# Designing a minibinder against HTATIP

The target is a portion of human HTATIP, a histone acetyltransferase also called Tip60. Its binding site spans several strands, nearby loops and a short helix, mixing aromatic, aliphatic and charged side chains.

Target sequence: GSSGSSGGEIIEGCRLPVLRRNQDNEDEWPLAEILSVKDISGRKLFYVHYIDFNRRLDEWVTHERLDLKKIQFPKKEAKTPSGPSSG

Starting 90-residue minibinder: NLFEFLSKEALEKLKRLGVSPRATRFMSKLIEEKGFLPMLMEEDGNTIIPVSKRENGRNYAFEFNLTKRTLEFYIDGKEIFSIKASWLIQ

Modelled complex:
Amino acid sequence: GSSGSSGGEIIEGCRLPVLRRNQDNEDEWPLAEILSVKDISGRKLFYVHYIDFNRRLDEWVTHERLDLKKIQFPKKEAKTPSGPSSG
Amino acid sequence: NLFEFLSKEALEKLKRLGVSPRATRFMSKLIEEKGFLPMLMEEDGNTIIPVSKRENGRNYAFEFNLTKRTLEFYIDGKEIFSIKASWLIQ
Repeated sequence: GSSGSSGGEIIEGCRLPVLRRNQDNEDEWPLAEILSVKDISGRKLFYVHYIDFNRRLDEWVTHERLDLKKIQFPKKEAKTPSGPSSG
Repeated sequence: NLFEFLSKEALEKLKRLGVSPRATRFMSKLIEEKGFLPMLMEEDGNTIIPVSKRENGRNYAFEFNLTKRTLEFYIDGKEIFSIKASWLIQ
């Protein structure tokens, strides 16, 4: 959207930093991928997988835990041939 | 509520698999009383319902494996116990 709001709709496949507190009680922002989006009682929840983490650490998070400024949307399929030029 | 977090298609799959009322009540208790949230996933031919929360910097996760009929519990990704749970399916 170009309506001037803070970006497009968060959808499955998006990647962005997600706030979590680690075992040392320190905040960190590991990169995560959105696996599911649900609207529960008027609130959106996002099921995230932290890239390279054990999948048992996947969790539902609310929007305030998302660093939306750094969201990466899933690409449309690539056109032909990125491959031949660099290798 | 379990029904709020799973799609209609997921709920139909649980019905077809014969998920027992006891299993449903246990998951619902975790969700409604203990603050856990569920997901439905497929892994290596297994249908699994992870039911998890993050609290005080720790991740707590039950895994209801409907194919193997096991219940597993993990803290911070480390298996704490795994038990046979034939009662998951009627």

All structures and binding effects here are computed estimates, plausible but not measured. Each round is made from, and compared with, the best design so far.

## The first strand and the target's helix

Problem 1. Binder M39 lies against target Y47 and W60, and binder M41 against target R55. What does M39F+M41E do?

Solution. Predicted affinity is about unchanged, and neither replacement is kept. F39 adds target L35 and S36 to its contacts. E41 forms a salt bridge with target R55 but sits near the like-charged D58, so gains and costs may cancel.

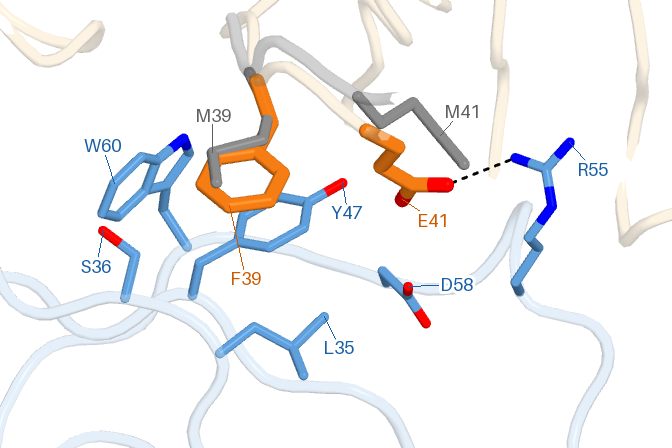
M39F+M41E near target Y47, R55, D58 and W60, with old side chains gray, new ones orange and target residues blue. Dashes in these pictures mark polar contacts in a single prediction; the description keeps to bonds found in a majority of the models.

Problem 2. Binder E43 makes a salt bridge to target R55, and binder E63 to both R55 and R56. How does E43F+E63Q fare?

Solution. The pair is computed to be strongly unfavorable, leaving no reliable binding pose. Removing both acids probably deprives the arginines of charge partners, though neither replacement is tested alone.

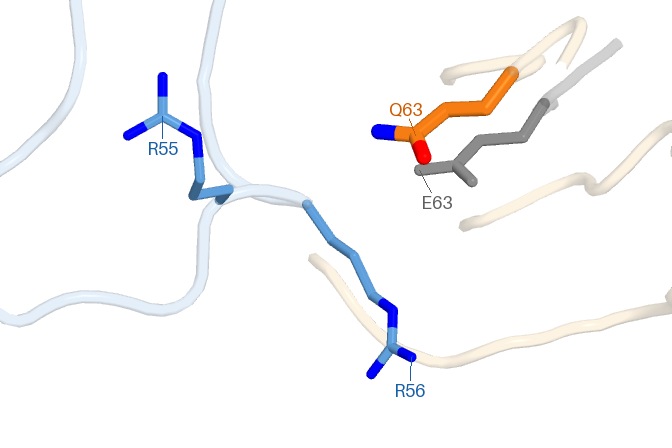
E63Q beside target R55 and R56.

## The loops and neighboring strands

Problem 3. Binder G57, in a loop, only grazes target R21 and N22. What follows from G57P?

Solution. Predicted affinity is far lower, and the binder's placement becomes uncertain. The loop may need a backbone shape that glycine allows and proline forbids.

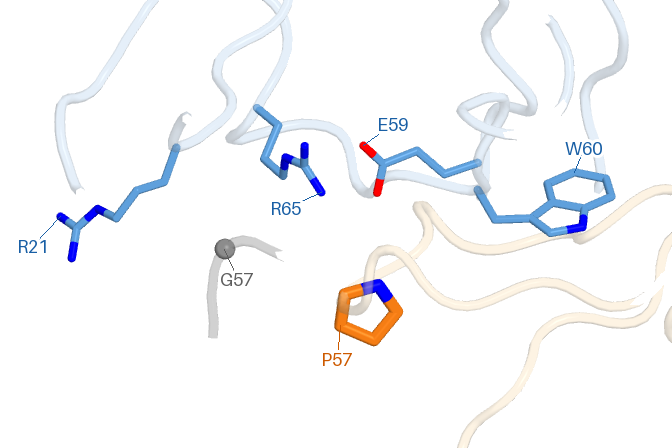
G57P overlaid on the earlier pose, near target R21, E59, W60 and R65.

Problem 4. Binder L37, on the first strand, rests on target W60. What is the effect of L37F?

Solution. It is computed to be unfavorable. F37 touches target L45 as well as W60, but binder F5 loses W60. The ring may crowd this hydrophobic patch.

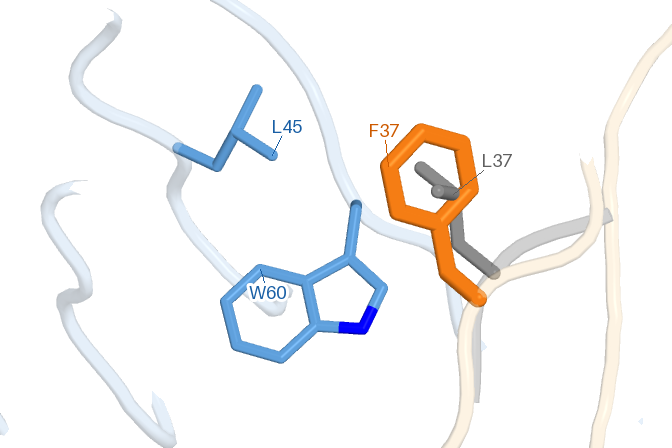
L37F with target L45 and W60.

Problem 5. Binder R54, on the second strand, touches target E59 and the like-charged R20, and hydrogen-bonds to the R21 backbone. How does R54Y compare?

Solution. Predicted affinity is lower. Y54 retains those contacts and adds target R65, while binder G77 loses its backbone hydrogen bond to target N54. Arginine's flexibility, or its charge near target E59, may outweigh the extra packing.

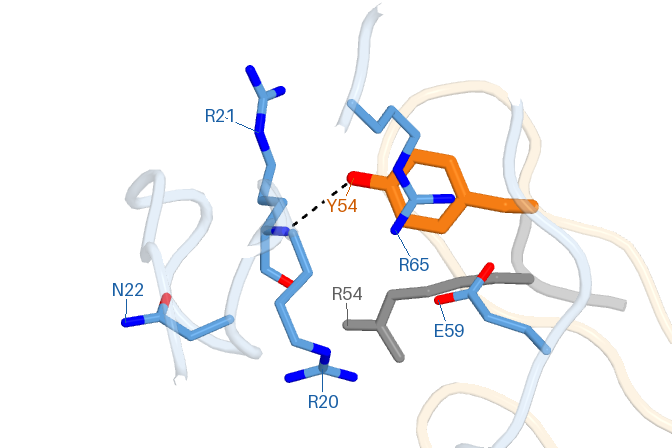
R54Y among target R20, R21, E59 and R65.

Problem 6. Binder M39 touches target Y47 and W60, while binder R54 meets target R20, R21 and E59. What about M39I+R54F?

Solution. No dependable pose emerges, and predicted affinity is much lower. Losing the arginine may contribute, but its effect cannot be separated from that of the branched isoleucine.

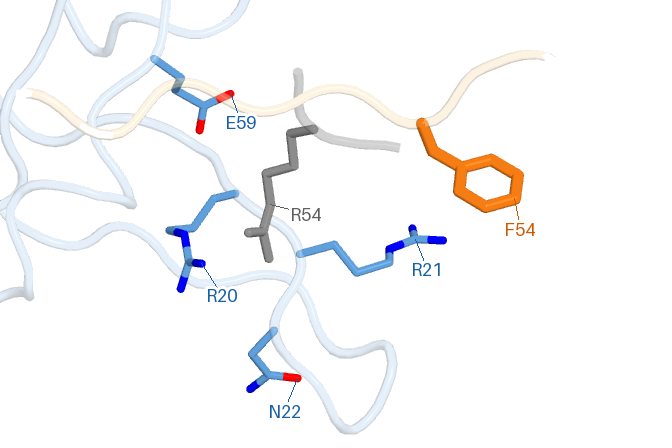
R54F overlaid on the earlier pose, near target R20, R21 and E59.

Problem 7. The backbone of binder loop residue G77 hydrogen-bonds to target N54. What does G77Y do?

Solution. The replacement is computed to be highly unfavorable, with no trustworthy pose. A bulky ring probably obstructs this close approach or distorts the turn.

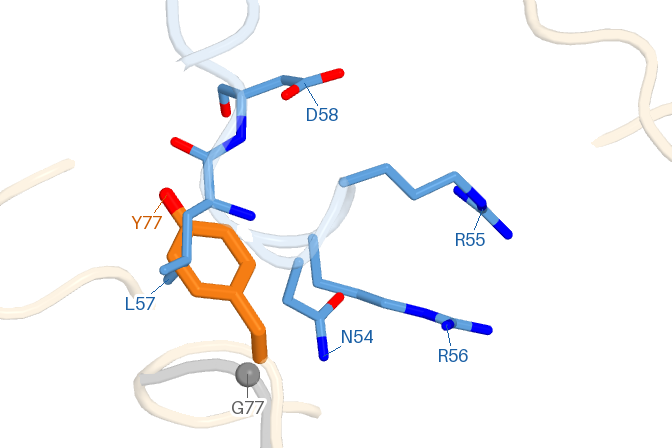
G77Y overlaid on the earlier pose, beside target N54 through D58.

Problem 8. In the same loop, binder D76 brushes target Q23 and L57. How does D76H fare?

Solution. It is computed to be neutral and is not kept. H76 packs against both and hydrogen-bonds to Q23, while binder N59 gains a hydrogen bond to the target L57 backbone. These additions bring no evident benefit.

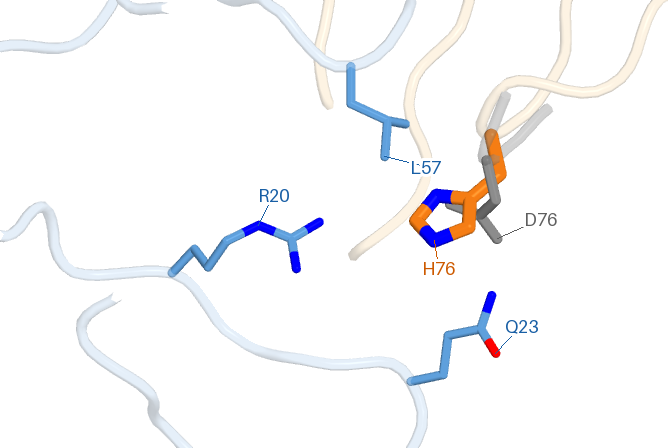
D76H near target R20, Q23 and L57.

## The sheet around target Y47 and W60

Problem 9. Binder M39 spans target Y47 and W60. What happens with M39T?

Solution. Predicted affinity is lower. T39 reaches only Y47. Shorter reach need not be the cause: a polar side chain that branches near the backbone may simply fit poorly here.

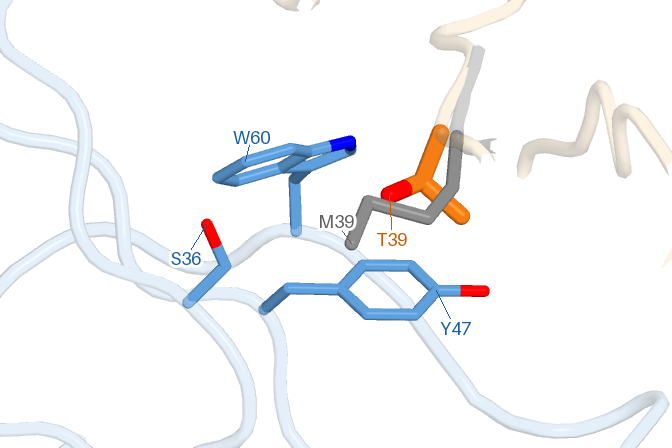
M39T with target S36, Y47 and W60.

Problem 10. Binder L37 leans on target W60. What does L37M change?

Solution. Predicted affinity holds level, so leucine stays. M37 also touches W60, suggesting that either aliphatic side chain can cover the ring.

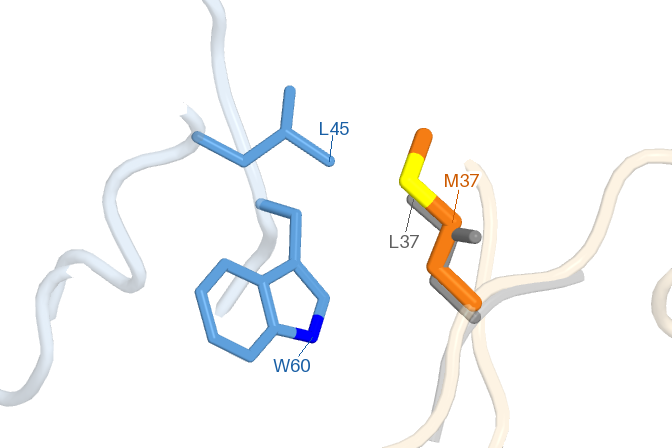
L37M with target L45 and W60.

Problem 11. Binder M39 contacts target Y47 and W60. How does M39A compare?

Solution. The replacement is computed to be neutral and is not adopted. Like threonine, A39 touches only Y47. The W60 contact therefore seems dispensable at this position, and threonine's cost more likely comes from its shape or polarity.

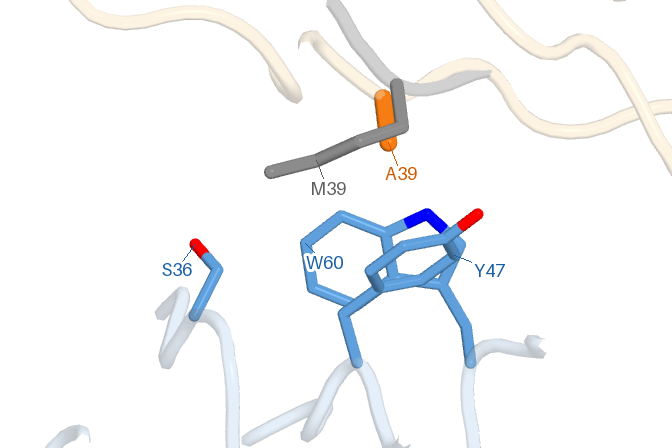
M39A with target S36, Y47 and W60.

## The second strand

Problem 12. Binder R54 touches target R20 and E59 and bonds to the R21 backbone. What follows from R54P?

Solution. Predicted affinity is far lower, with no well-defined pose. Proline removes the long, charged side chain and probably disturbs the strand too.

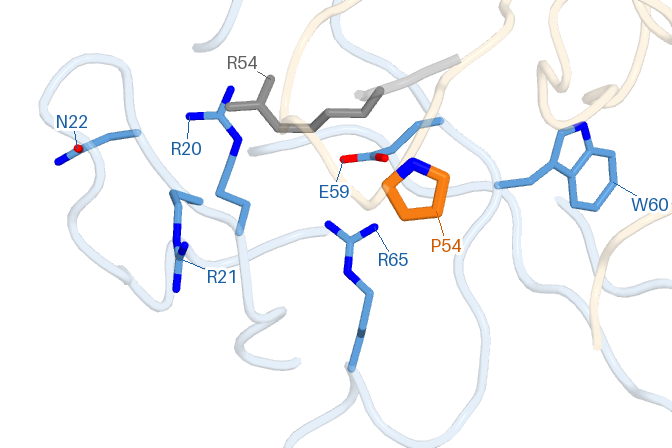
R54P overlaid on the earlier pose, near target R20, R21 and E59.

Problem 13. Binder P50 makes only slight contact with target Y47. What is the effect of P50F?

Solution. It is computed to be favorable and is carried forward. F50 has no steady target contact here, and binder F5 loses target W60, so contacts do not explain the gain. Removing proline may let the strand form more regularly.

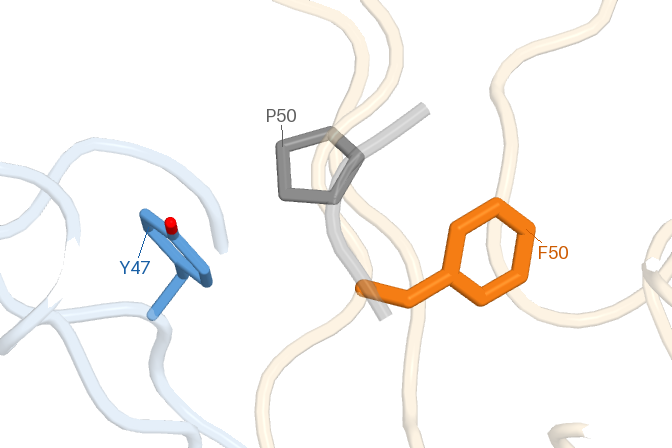
P50F near target Y47.

Problem 14. In this updated design, binder R54 has no consistent target contact. What does R54N do?

Solution. Predicted affinity is much lower, and no pose is reliable. Contacts offer no explanation; arginine may support the binder's own structure or touch the target intermittently.

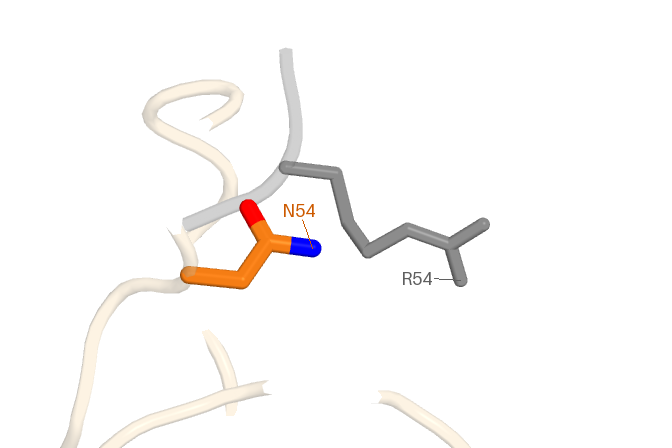
R54N overlaid on the earlier pose, with no target residue close enough to draw.

## Across the sheet and the N-terminal loop

Problem 15. Binder loop residue L6 has no steady target contact, while binder Y74, on the fourth strand, packs against and hydrogen-bonds to target R56. How does L6E+Y74F fare?

Solution. The pair is computed to be very unfavorable, and the pose is uncertain. Phenylalanine lacks the hydroxyl for that bond, and glutamate may upset the binder's own packing. Either could be responsible.

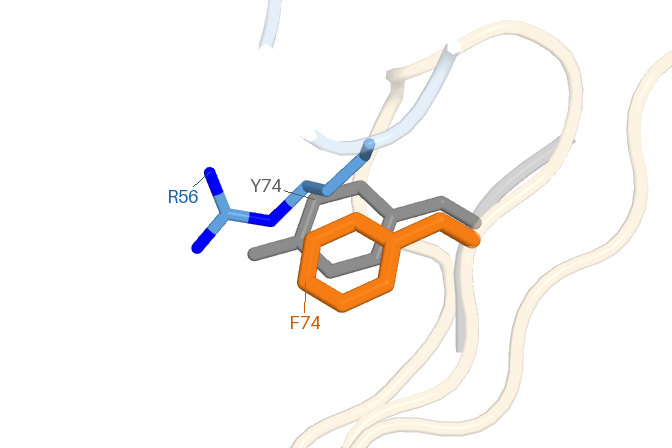
Y74F beside target R56.

Problem 16. Binder M41 now only grazes target Y47 and R55, and binder K84, on the fifth strand, makes no lasting target contact. What about M41L+K84E?

Solution. Predicted affinity is higher, and both replacements are carried forward. L41 skims target R55 and E84 has no steady contact, but binder E4 and F5 regain target I40 and W60, respectively. Better seating of the binder, or a more negative charge toward an arginine-rich site, might help. Neither replacement can be credited alone.

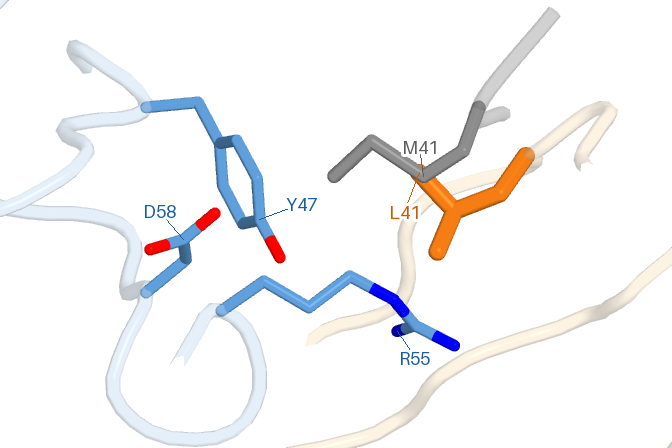
M41L near target Y47, R55 and D58.

Problem 17. Binder N59, on the third strand, hydrogen-bonds to target R20 and rests on L57. What happens with N59Q?

Solution. Predicted affinity is far lower. Q59 bonds to the target D58 backbone instead. Binder M39 gains target L35, but binder E4 loses target I40, and binder F5 loses target L45 and W60. One extra carbon seems to shift the whole interface.

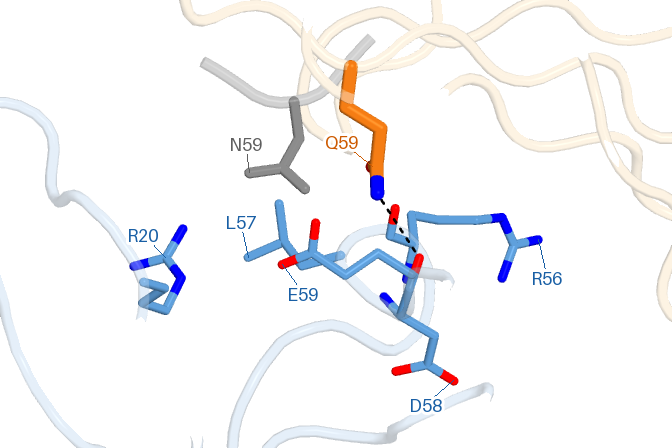
N59Q among target R20, L57 and D58.

Problem 18. Binder loop residue F3 makes no steady target contact, while binder N59 meets target R20 and L57. How does F3E+N59Q compare?

Solution. This is computed to be strongly unfavorable, with no dependable pose. N59Q alone could account for the drop, so the role of F3E remains unclear.

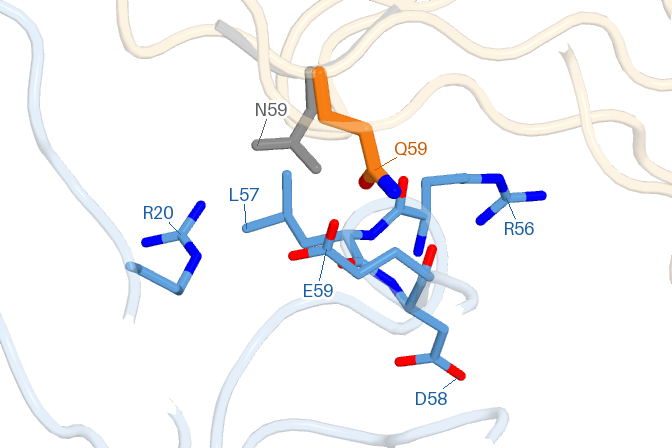
N59Q overlaid on the earlier pose, near target R20, L57 and D58.

Problem 19. Binder R54 again sits near target R20, bonds to the R21 backbone and touches E59. What does R54N do in this setting?

Solution. Once more, predicted affinity is far lower and the placement is uncertain. Asparagine probably lacks the reach and charge that suit this position.

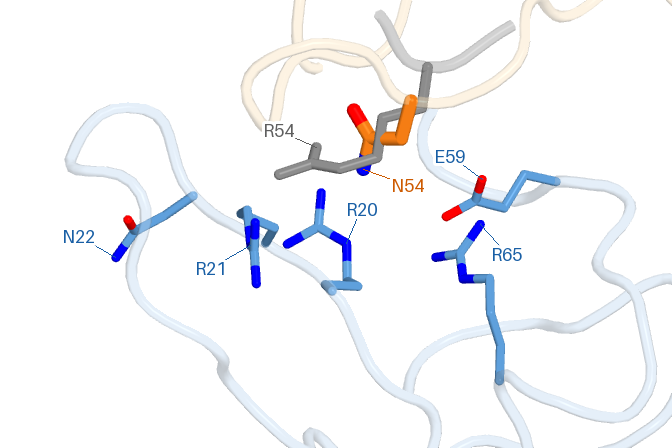
R54N overlaid on the earlier pose, near target R20, R21 and E59.

## The whole interface

The best design overall comes from round 16 and carries M41L+P50F+K84E. Its predicted affinity is far higher than the starting design's, and its interface is modelled with confidence. In this final model, binder F50 lies against target R56.

Final sequence: NLFEFLSKEALEKLKRLGVSPRATRFMSKLIEEKGFLPMLLEEDGNTIIFVSKRENGRNYAFEFNLTKRTLEFYIDGKEIFSIEASWLIQ

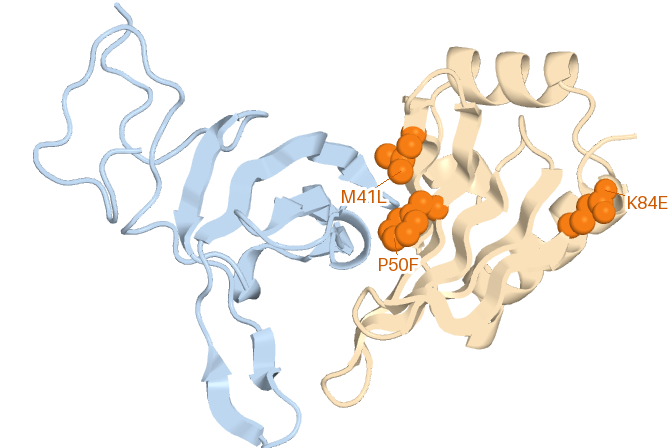
The final complex, with the target pale blue, the binder pale orange and side chains that differ from the start as orange spheres.

The predictions favor hydrophobic cover for target I40, L45, Y47 and W60, supplied by binder F5, an aliphatic residue at 37 and M39, beside a backbone hydrogen bond from binder P38 to target W60. Binder position 39 tolerates alanine, but threonine there and phenylalanine at 37 are disfavored.

At target R55 and R56, they favor keeping the acids E43 and E63 and the hydroxyl of Y74 on the binder, although these were changed only in paired replacements. Near target R20, R21 and E59, they favor binder R54 over every alternative tried, and the short amide of binder N59 over glutamine.

Within the binder, the predictions favor F50 over proline, and L41 together with E84. They favor keeping the loop glycines at 57 and 77 and avoiding proline at 54 and 57. Extra contacts alone are no assurance of higher predicted affinity.